# Mutations in a nanobody modelled against a bacterial DUF3253 protein

Target, a bacterial DUF3253 domain-containing protein: MKPAESTIRATIASLLKERGLGKTICPSEVARAIAGDTRRDWEPWMQQVRDTAAAMADEGSLQVTQRGHAVNAATAKGPIRLRLR

Starting nanobody (VHH): QVQLVESGGGLVQPGGSLRLSCAASGSNKKLSSNGWYRQAPGKQRELVAHITFAGITKYADSVKGRFTISRDNAKNTVYLQMNSLKPEDTAVYYCNERELLISRDDDGPSRFESSWGQGTQVTVSS

Predicted structure:
Amino acid sequence: MKPAESTIRATIASLLKERGLGKTICPSEVARAIAGDTRRDWEPWMQQVRDTAAAMADEGSLQVTQRGHAVNAATAKGPIRLRLR
Amino acid sequence: QVQLVESGGGLVQPGGSLRLSCAASGSNKKLSSNGWYRQAPGKQRELVAHITFAGITKYADSVKGRFTISRDNAKNTVYLQMNSLKPEDTAVYYCNERELLISRDDDGPSRFESSWGQGTQVTVSS
Repeated sequence: MKPAESTIRATIASLLKERGLGKTICPSEVARAIAGDTRRDWEPWMQQVRDTAAAMADEGSLQVTQRGHAVNAATAKGPIRLRLR
Repeated sequence: QVQLVESGGGLVQPGGSLRLSCAASGSNKKLSSNGWYRQAPGKQRELVAHITFAGITKYADSVKGRFTISRDNAKNTVYLQMNSLKPEDTAVYYCNERELLISRDDDGPSRFESSWGQGTQVTVSS
């Protein structure tokens, strides 16, 4: 597992745990939690976050939705929500 | 609301070490990052070290290799270990906590709350 993927997985889990069961987060919140609030710092993380979320969804640990429908985080266009399964 | 209390400042000889602590209380908001800033007389406040929610650290070039930021989430305390201190490190050191407010999508800037400690003096006397 790549170091960036390990960091992203841990961050998603921690954010959702702190947010509470049944609540969601978005990929940019993960990116900012990793790299800080400056867009230049967090924006390069965005695709990696989406790719990792897709892998977690394939494994059954994460639910990824867009407007209430399950989508593939890696390829979906526009805002998505992440939730622990 | 978060209250931040710094400790561990003082007078030290060049080459010495100090460990600053920043204890947080009164917060039930858990999505935060932490930083240490410093302000020398006649200068603007500058970032010294920052640790993100995920634990990724960033340092000012002038302190890399000498200072280490760390966080103990169980104690709600952030530390700055300062080694190989130099007279130019003399300043008031402030801790900062920024809570990341979660937005509903990718396209908006997050709102956040930022809290500051009152500062602790570090003096490195040659």

The site is largely helical. In the starting model, the binder's CDR1 lies against target Leu15 and Glu18, CDR2 reaches target Ala33, Ile34 and Asp41, and CDR3 meets target Arg19, Glu29, Arg32 and Arg81. Residues are numbered sequentially along each chain, without an antibody numbering scheme. All structures and changes in binding come from computation, not measurement. Each variant is compared with the working design, the best one up to that point.

## 1. Position 33

On this prediction, isoleucine in place of Ser33 in CDR1 would make binding stronger. The serine has no steady target contact, whereas isoleucine packs on target Gly36, where the lack of a side chain leaves backbone accessible to a nonpolar group. The pose also shifts, and binder Ser103 loses its backbone hydrogen bonds to target Glu29 and Arg81, so the gain may not be purely local. Ile33 is carried forward.

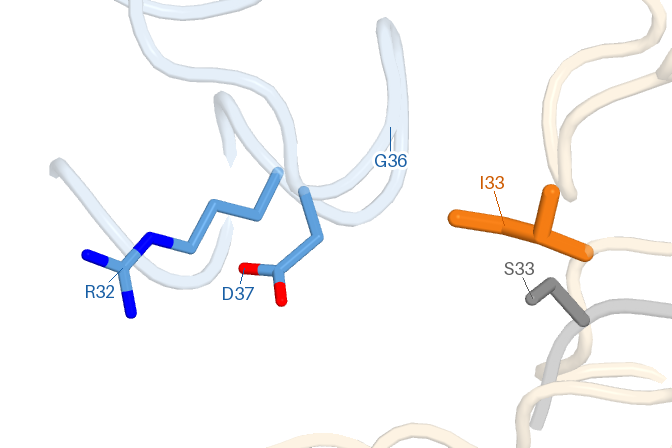
Isoleucine in place of Ser33 near target Arg32, Gly36 and Asp37, with the old side chain gray, the new one orange and target residues blue. In every panel, a dashed line is a polar contact in that particular model; the text follows the consensus of the predictions, so the two can differ.

## 2. Position 109

With glutamate in place of Pro109 in CDR3, predicted affinity holds. Neither residue touches the target steadily, which probably explains the indifference, although neighbouring Ser110 stops packing on target Glu29. The working design is unchanged.

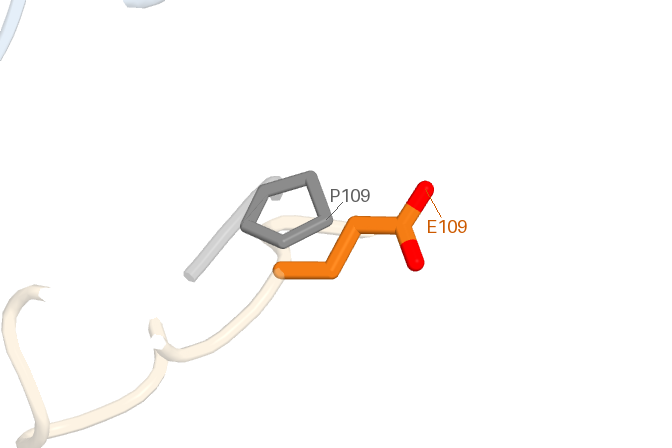
Glutamate in place of Pro109, with the old binder laid onto the new pose and no target residue close enough to draw.

## 3. Positions 33, 53 and 107

After arginine in place of Ile33, valine in place of Phe53 and alanine in place of Asp107, modelled binding deteriorates. The variant cannot be placed reliably on the target. In the working design, Ile33 covers target Gly36, Phe53 in CDR2 packs on target Thr11, Ser14 and Ala33, and Asp107 has no steady partner. Losing nonpolar surface at the first two positions is a plausible but untested cause. The variant is discarded.

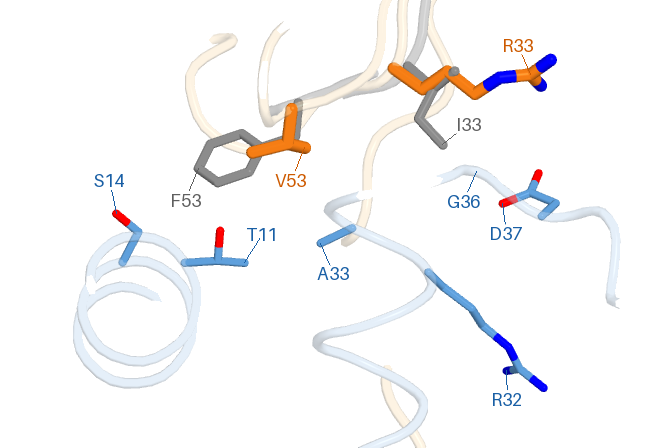
Valine in place of Phe53 and arginine in place of Ile33, with target Thr11, Ser14, Ala33 and Gly36.

## 4. Positions 100, 105 and 112

Phenylalanine in place of Leu100, glutamate in place of Asp105 and leucine in place of Phe112, all in CDR3, would leave predicted binding about the same. Leu100 only grazes target Leu15 and Glu29, while phenylalanine packs on both and on Arg32 and Ala33. Position 105 keeps its backbone hydrogen bond to target Arg19. Leu112 contacts target Gly36 and Asp37 but lacks the old ring's contact with Arg32. Gains and losses may cancel, and none of the mutations is kept.

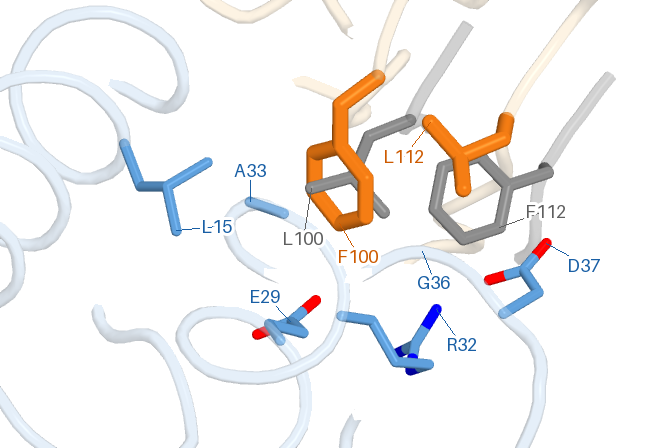
Phenylalanine in place of Leu100 and leucine in place of Phe112, with target Leu15, Glu29, Arg32, Ala33, Gly36 and Asp37.

## 5. Positions 100, 106 and 114

As a result of phenylalanine in place of Leu100, proline in place of Asp106 and aspartate in place of Ser114, computed affinity increases. Phe100 again packs on target Leu15, Glu29, Arg32 and Ala33, this time with Phe112 retained. Pro106 exchanges the aspartate's hydrogen bonds to target Thr24 and Arg81 for packing on Arg19 and Lys23, and may stiffen the loop. Position 114 stays clear of the target, while binder Lys30 gains a salt bridge to target Glu18. This variant cannot apportion the credit, and all three mutations are carried forward.

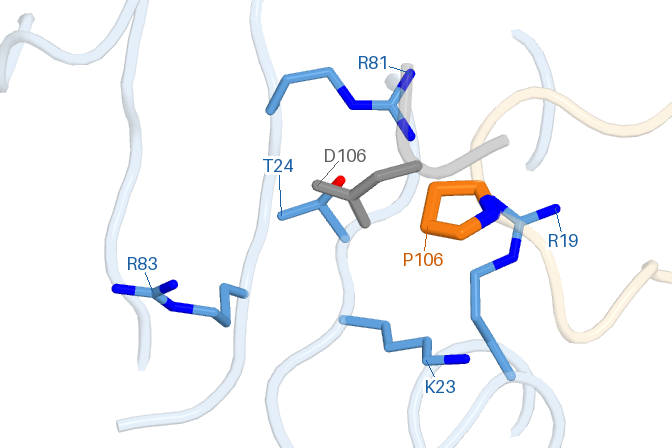
Proline in place of Asp106, with target Arg19, Lys23, Thr24 and Arg81.

## 6. Position 102

After glutamine in place of Ile102 in CDR3, modelled binding deteriorates sharply. Isoleucine packs on target Leu15, Glu18 and Arg19, but glutamine keeps only Arg19. The pose shifts, and binder Phe100 also loses target Leu15. A polar amide seems ill suited to a surface formed by a leucine and the carbon stems of charged side chains. Ile102 stays.

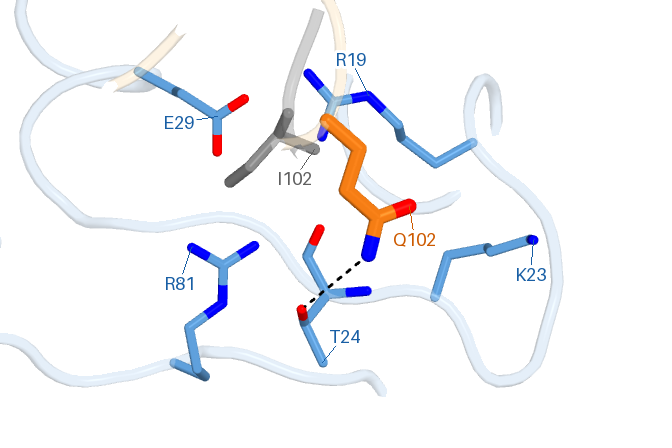
Glutamine in place of Ile102, with the old binder laid onto the new pose, near target Arg19, Lys23 and Glu29.

## 7. Position 31

On this prediction, tryptophan in place of Leu31 in CDR1 would strengthen binding. Leucine reaches only target Leu15, whereas tryptophan spreads across Ser14, Leu15, Glu18 and Ala33 and hydrogen-bonds to Ser14. A broad ring system with an NH donor appears to suit this partly polar helical surface. Trp31 joins the working design.

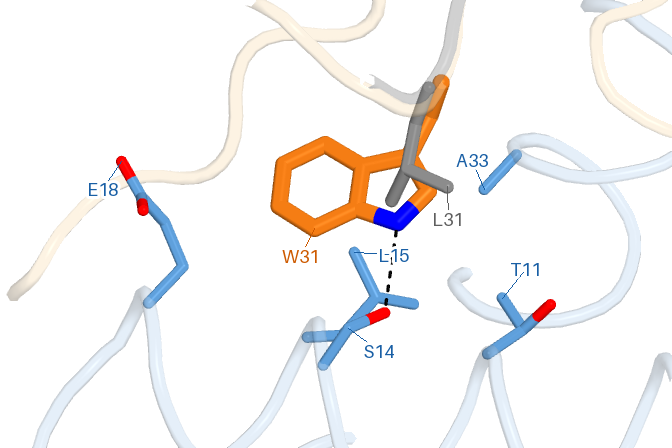
Tryptophan in place of Leu31, with target Ser14, Leu15, Glu18 and Ala33.

## 8. Positions 106 and 112

With tyrosine in place of Pro106 and histidine in place of Phe112, predicted affinity falls steeply. No dependable binding pose emerges. Pro106 otherwise rests on target Arg19 and Lys23, and Phe112 on target Arg32, Gly36 and Asp37. Either a looser, bulkier loop or a smaller, more polar ring could be responsible. Both mutations are dropped.

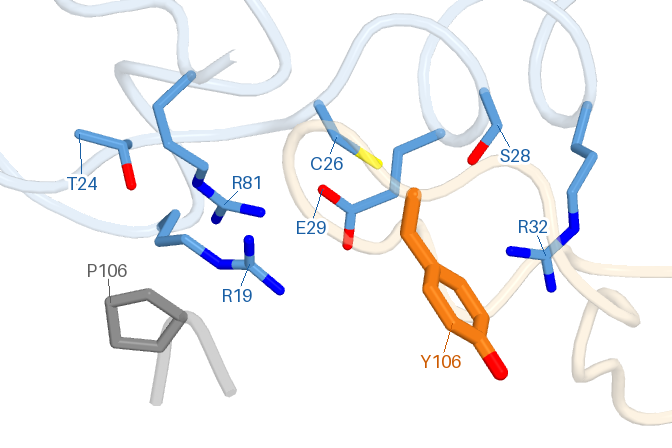
Tyrosine in place of Pro106, laid onto the earlier design's pose, near target Arg19, Thr24, Glu29 and Arg81.

## 9. Position 111

After phenylalanine in place of Arg111 in CDR3, modelled binding remains comparable. Arginine has no steady contact, and the ring merely brushes target Arg32, apparently burying too little surface to matter. Binder Ser110 gains a hydrogen bond to that arginine, while binder Thr52 loses its packing on target Ile34. Arg111 is retained.

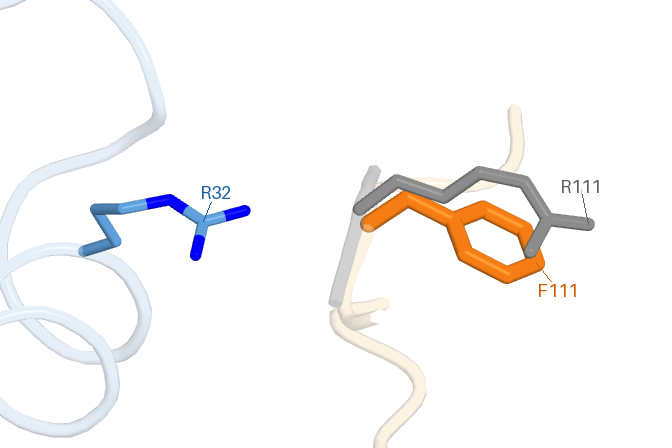
Phenylalanine in place of Arg111, beside target Arg32.

## 10. Positions 100 and 102

Isoleucine in place of Phe100 together with leucine in place of Ile102 would make predicted binding much weaker. The position of the binder becomes uncertain. Both original residues pack on target Leu15, and both replacements are also hydrophobic, which suggests that size or shape matters here as well. Their separate effects are unresolved, and the variant is set aside.

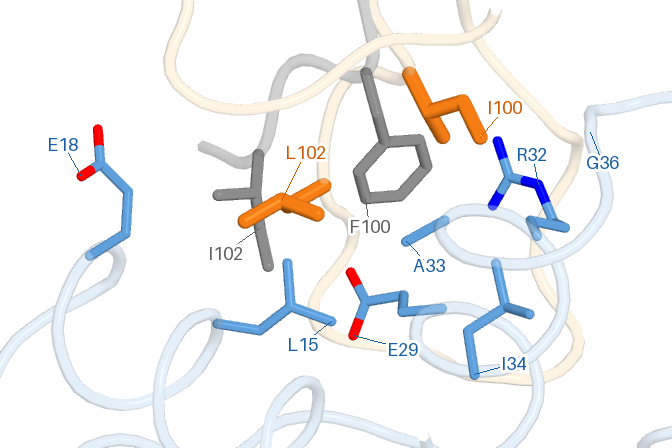
Leucine in place of Ile102 and isoleucine in place of Phe100, laid onto the earlier design's pose, with target Leu15, Glu18, Glu29, Arg32 and Ala33.

## 11. Leucine at position 100

As a result of leucine in place of Phe100, computed affinity decreases greatly. Restoring the starting residue leaves no well-defined pose, so the working design now depends on this phenylalanine. Leucine is probably too small to span target Leu15, Glu29, Arg32 and Ala33 as the ring does. Phe100 stays.

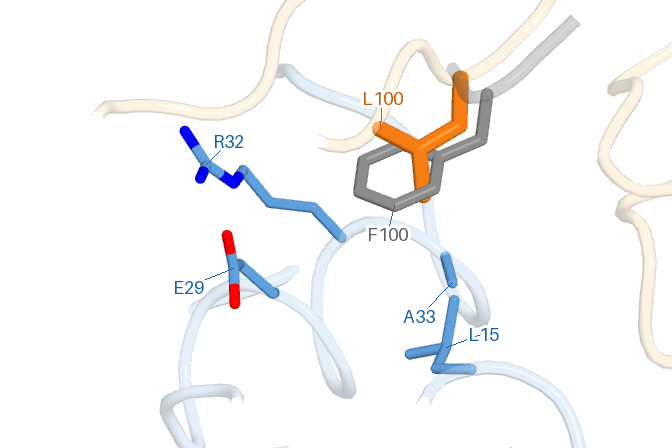
Leucine in place of Phe100, with target Leu15, Glu29, Arg32 and Ala33.

## 12. Valine at position 100

After valine in place of Phe100, modelled binding deteriorates severely. Again the binder has no reliable placement. Valine is shorter still than leucine, and the result is consistent with a need to fill the space between target Leu15 and Arg32. The mutation is not kept.

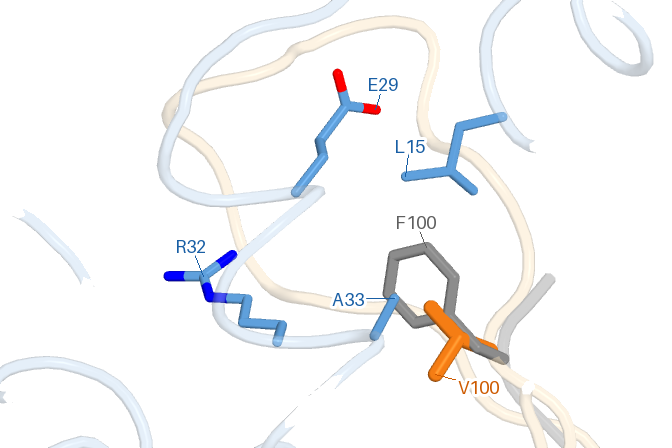
Valine in place of Phe100, with target Leu15, Glu29, Arg32 and Ala33.

## 13. Positions 104 and 108

On this prediction, lysine in place of Arg104 and isoleucine in place of Gly108, both in CDR3, would make binding stronger. Lys104 preserves the backbone hydrogen bond to target Lys23 and adds a hydrogen bond from its side chain to the backbone of target Glu18. Ile108, like the glycine, only skims target Arg19. The new bond may help, but so might a less flexible loop, and neither mutation is tested alone. Both are carried forward.

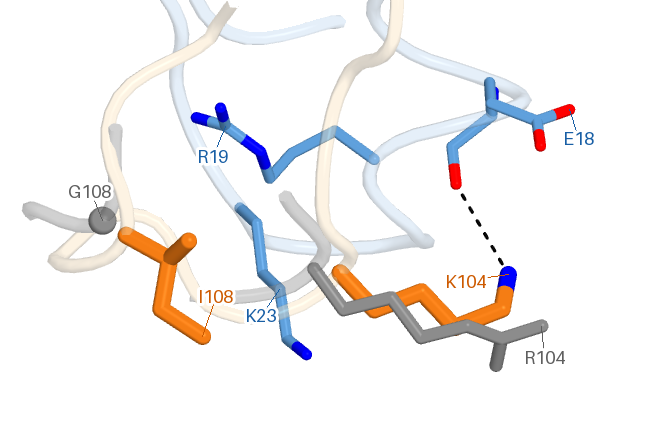
Lysine in place of Arg104 and isoleucine in place of Gly108, with target Glu18, Arg19 and Lys23.

## 14. Tyrosine at position 100

With tyrosine in place of Phe100, predicted affinity decreases. The ring still packs on target Leu15, Arg32 and Ala33, but packing on Glu29 gives way to a hydrogen bond with that residue's backbone. Binder Ser110 also stops packing on target Glu29. The added bond apparently fails to repay the cost of fitting a hydroxyl into this space. Phe100 is retained.

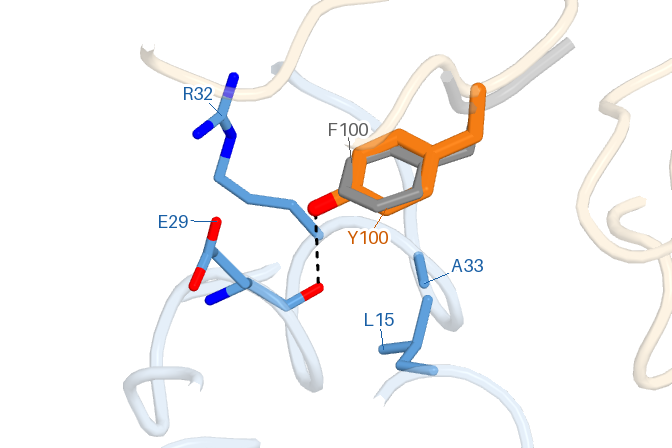
Tyrosine in place of Phe100, with target Leu15, Glu29, Arg32 and Ala33.

## 15. Positions 53, 58 and 110

After tryptophan in place of Phe53, asparagine in place of Lys58 and aspartate in place of Ser110, modelled binding deteriorates drastically. No trustworthy pose is found. In the working design, Phe53 packs on target Ile34, Lys58 forms a salt bridge with target Asp41, and Ser110 hydrogen-bonds to target Glu29 and Arg32. Extra bulk, a lost charge pair and a new negative charge beside Glu29 could each contribute. The variant is discarded.

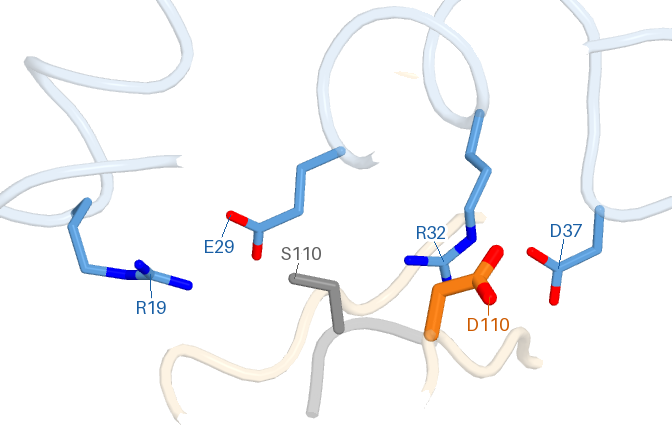
Aspartate in place of Ser110, laid onto the earlier design's pose, near target Arg19, Glu29, Arg32 and Asp37.

## 16. Positions 31, 103 and 110

Tyrosine in place of Trp31, glutamine in place of Ser103 and threonine in place of Ser110 would make predicted binding far weaker. Tyr31 still hydrogen-bonds to target Ser14 but loses the packing on Ser14, Leu15, Glu18 and Ala33. Gln103 keeps the backbone bond to target Arg19. Thr110 keeps the bond to target Glu29, but neither the packing there nor the backbone bond to Arg32. Lost packing is a likely cause, though no single mutation can be blamed, and none is kept.

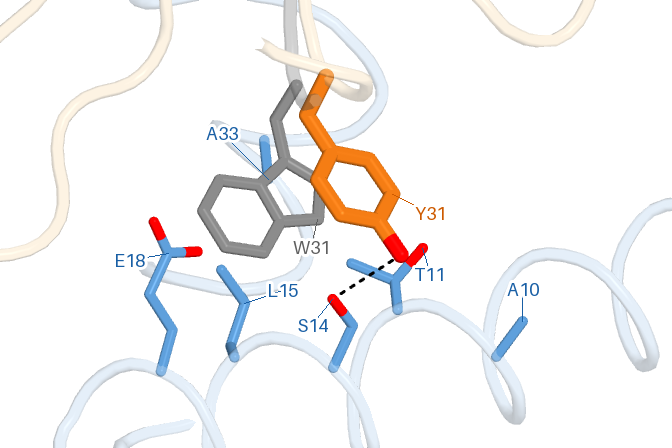
Tyrosine in place of Trp31, with target Ser14, Leu15, Glu18 and Ala33.

## 17. Positions 33 and 112

As a result of arginine in place of Ile33 and isoleucine in place of Phe112, computed affinity drops markedly. Ile33 by now only lightly touches target Ala35 and Gly36, whereas Arg33 forms a salt bridge with target Asp41. Binder Arg98 gains another with target Asp37. However, Ile112 packs only on target Asp37, losing Arg32 and Gly36, and binder Lys58 and Ser110 also lose contacts. The new charge pairs do not appear to compensate, and the working design stands.

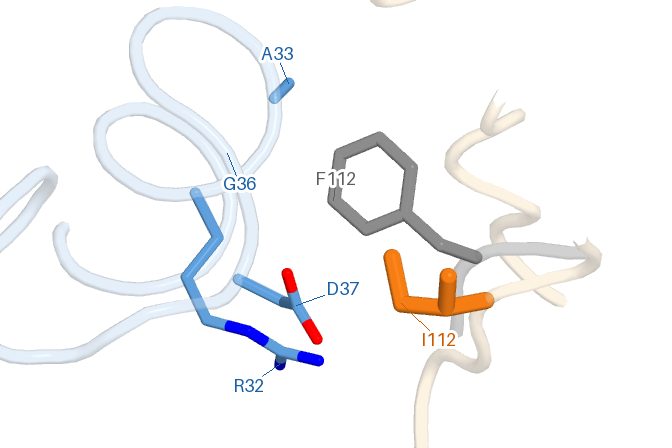
Isoleucine in place of Phe112, with target Arg32, Ala33, Gly36 and Asp37.

## 18. Position 112

After leucine in place of Phe112, modelled binding deteriorates greatly. Leucine keeps target Gly36 and Asp37 but loses Arg32, which suggests that a flat ring against that arginine is important. The same mutation may have masked a benefit from Phe100 in variant 4. Phe112 stays.

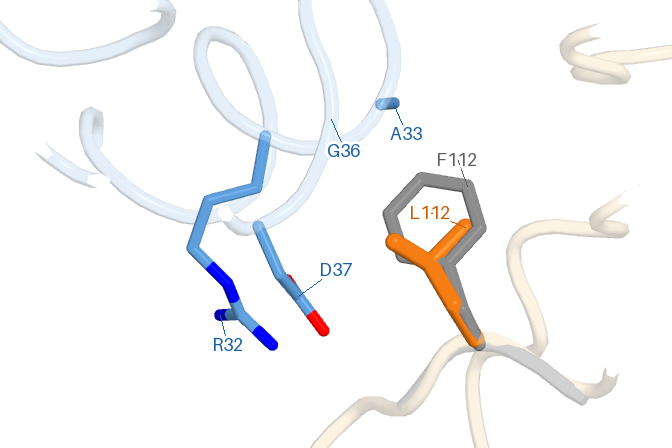
Leucine in place of Phe112, with target Arg32, Ala33, Gly36 and Asp37.

## The resulting design

Variant 13 is the best overall, with a confidently modelled interface and far stronger predicted binding than the starting nanobody. It carries Trp31, Ile33, Phe100, Lys104, Pro106, Ile108 and Asp114.

Final sequence: QVQLVESGGGLVQPGGSLRLSCAASGSNKKWSINGWYRQAPGKQRELVAHITFAGITKYADSVKGRFTISRDNAKNTVYLQMNSLKPEDTAVYYCNEREFLISKDPDIPSRFEDSWGQGTQVTVSS

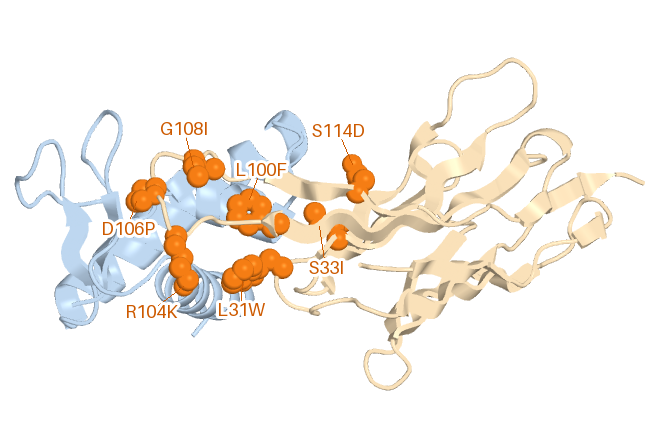
The final complex, with the target pale blue, the binder pale orange and side chains that differ from the start as orange spheres.

## What the target wants from a binder

The predictions favor close hydrophobic packing around target Leu15 and Arg32. Binder position 31 does best with tryptophan, which covers Leu15 and hydrogen-bonds to target Ser14. Position 100 needs phenylalanine to span both residues, with leucine, valine and tyrosine all faring worse. Position 102 favors isoleucine against target Leu15, Glu18 and Arg19, and position 112 favors phenylalanine against target Arg32, Gly36 and Asp37.

Around this core, the model pairs binder Lys30 with target Glu18 and binder Lys58 with target Asp41, while binder Lys104, Pro106 and Ser110 hold CDR3 against the target. Their individual contributions remain untested. Isoleucine at binder position 33 is favored over serine, although little of its contact persists, and positions 109 and 111 tolerate the substitutions tried.

The changes to avoid are smaller side chains at binder positions 31, 100 and 112, and added polarity at 100 and 102. In these predictions, a new hydrogen bond or salt bridge does not make up for lost packing in the core.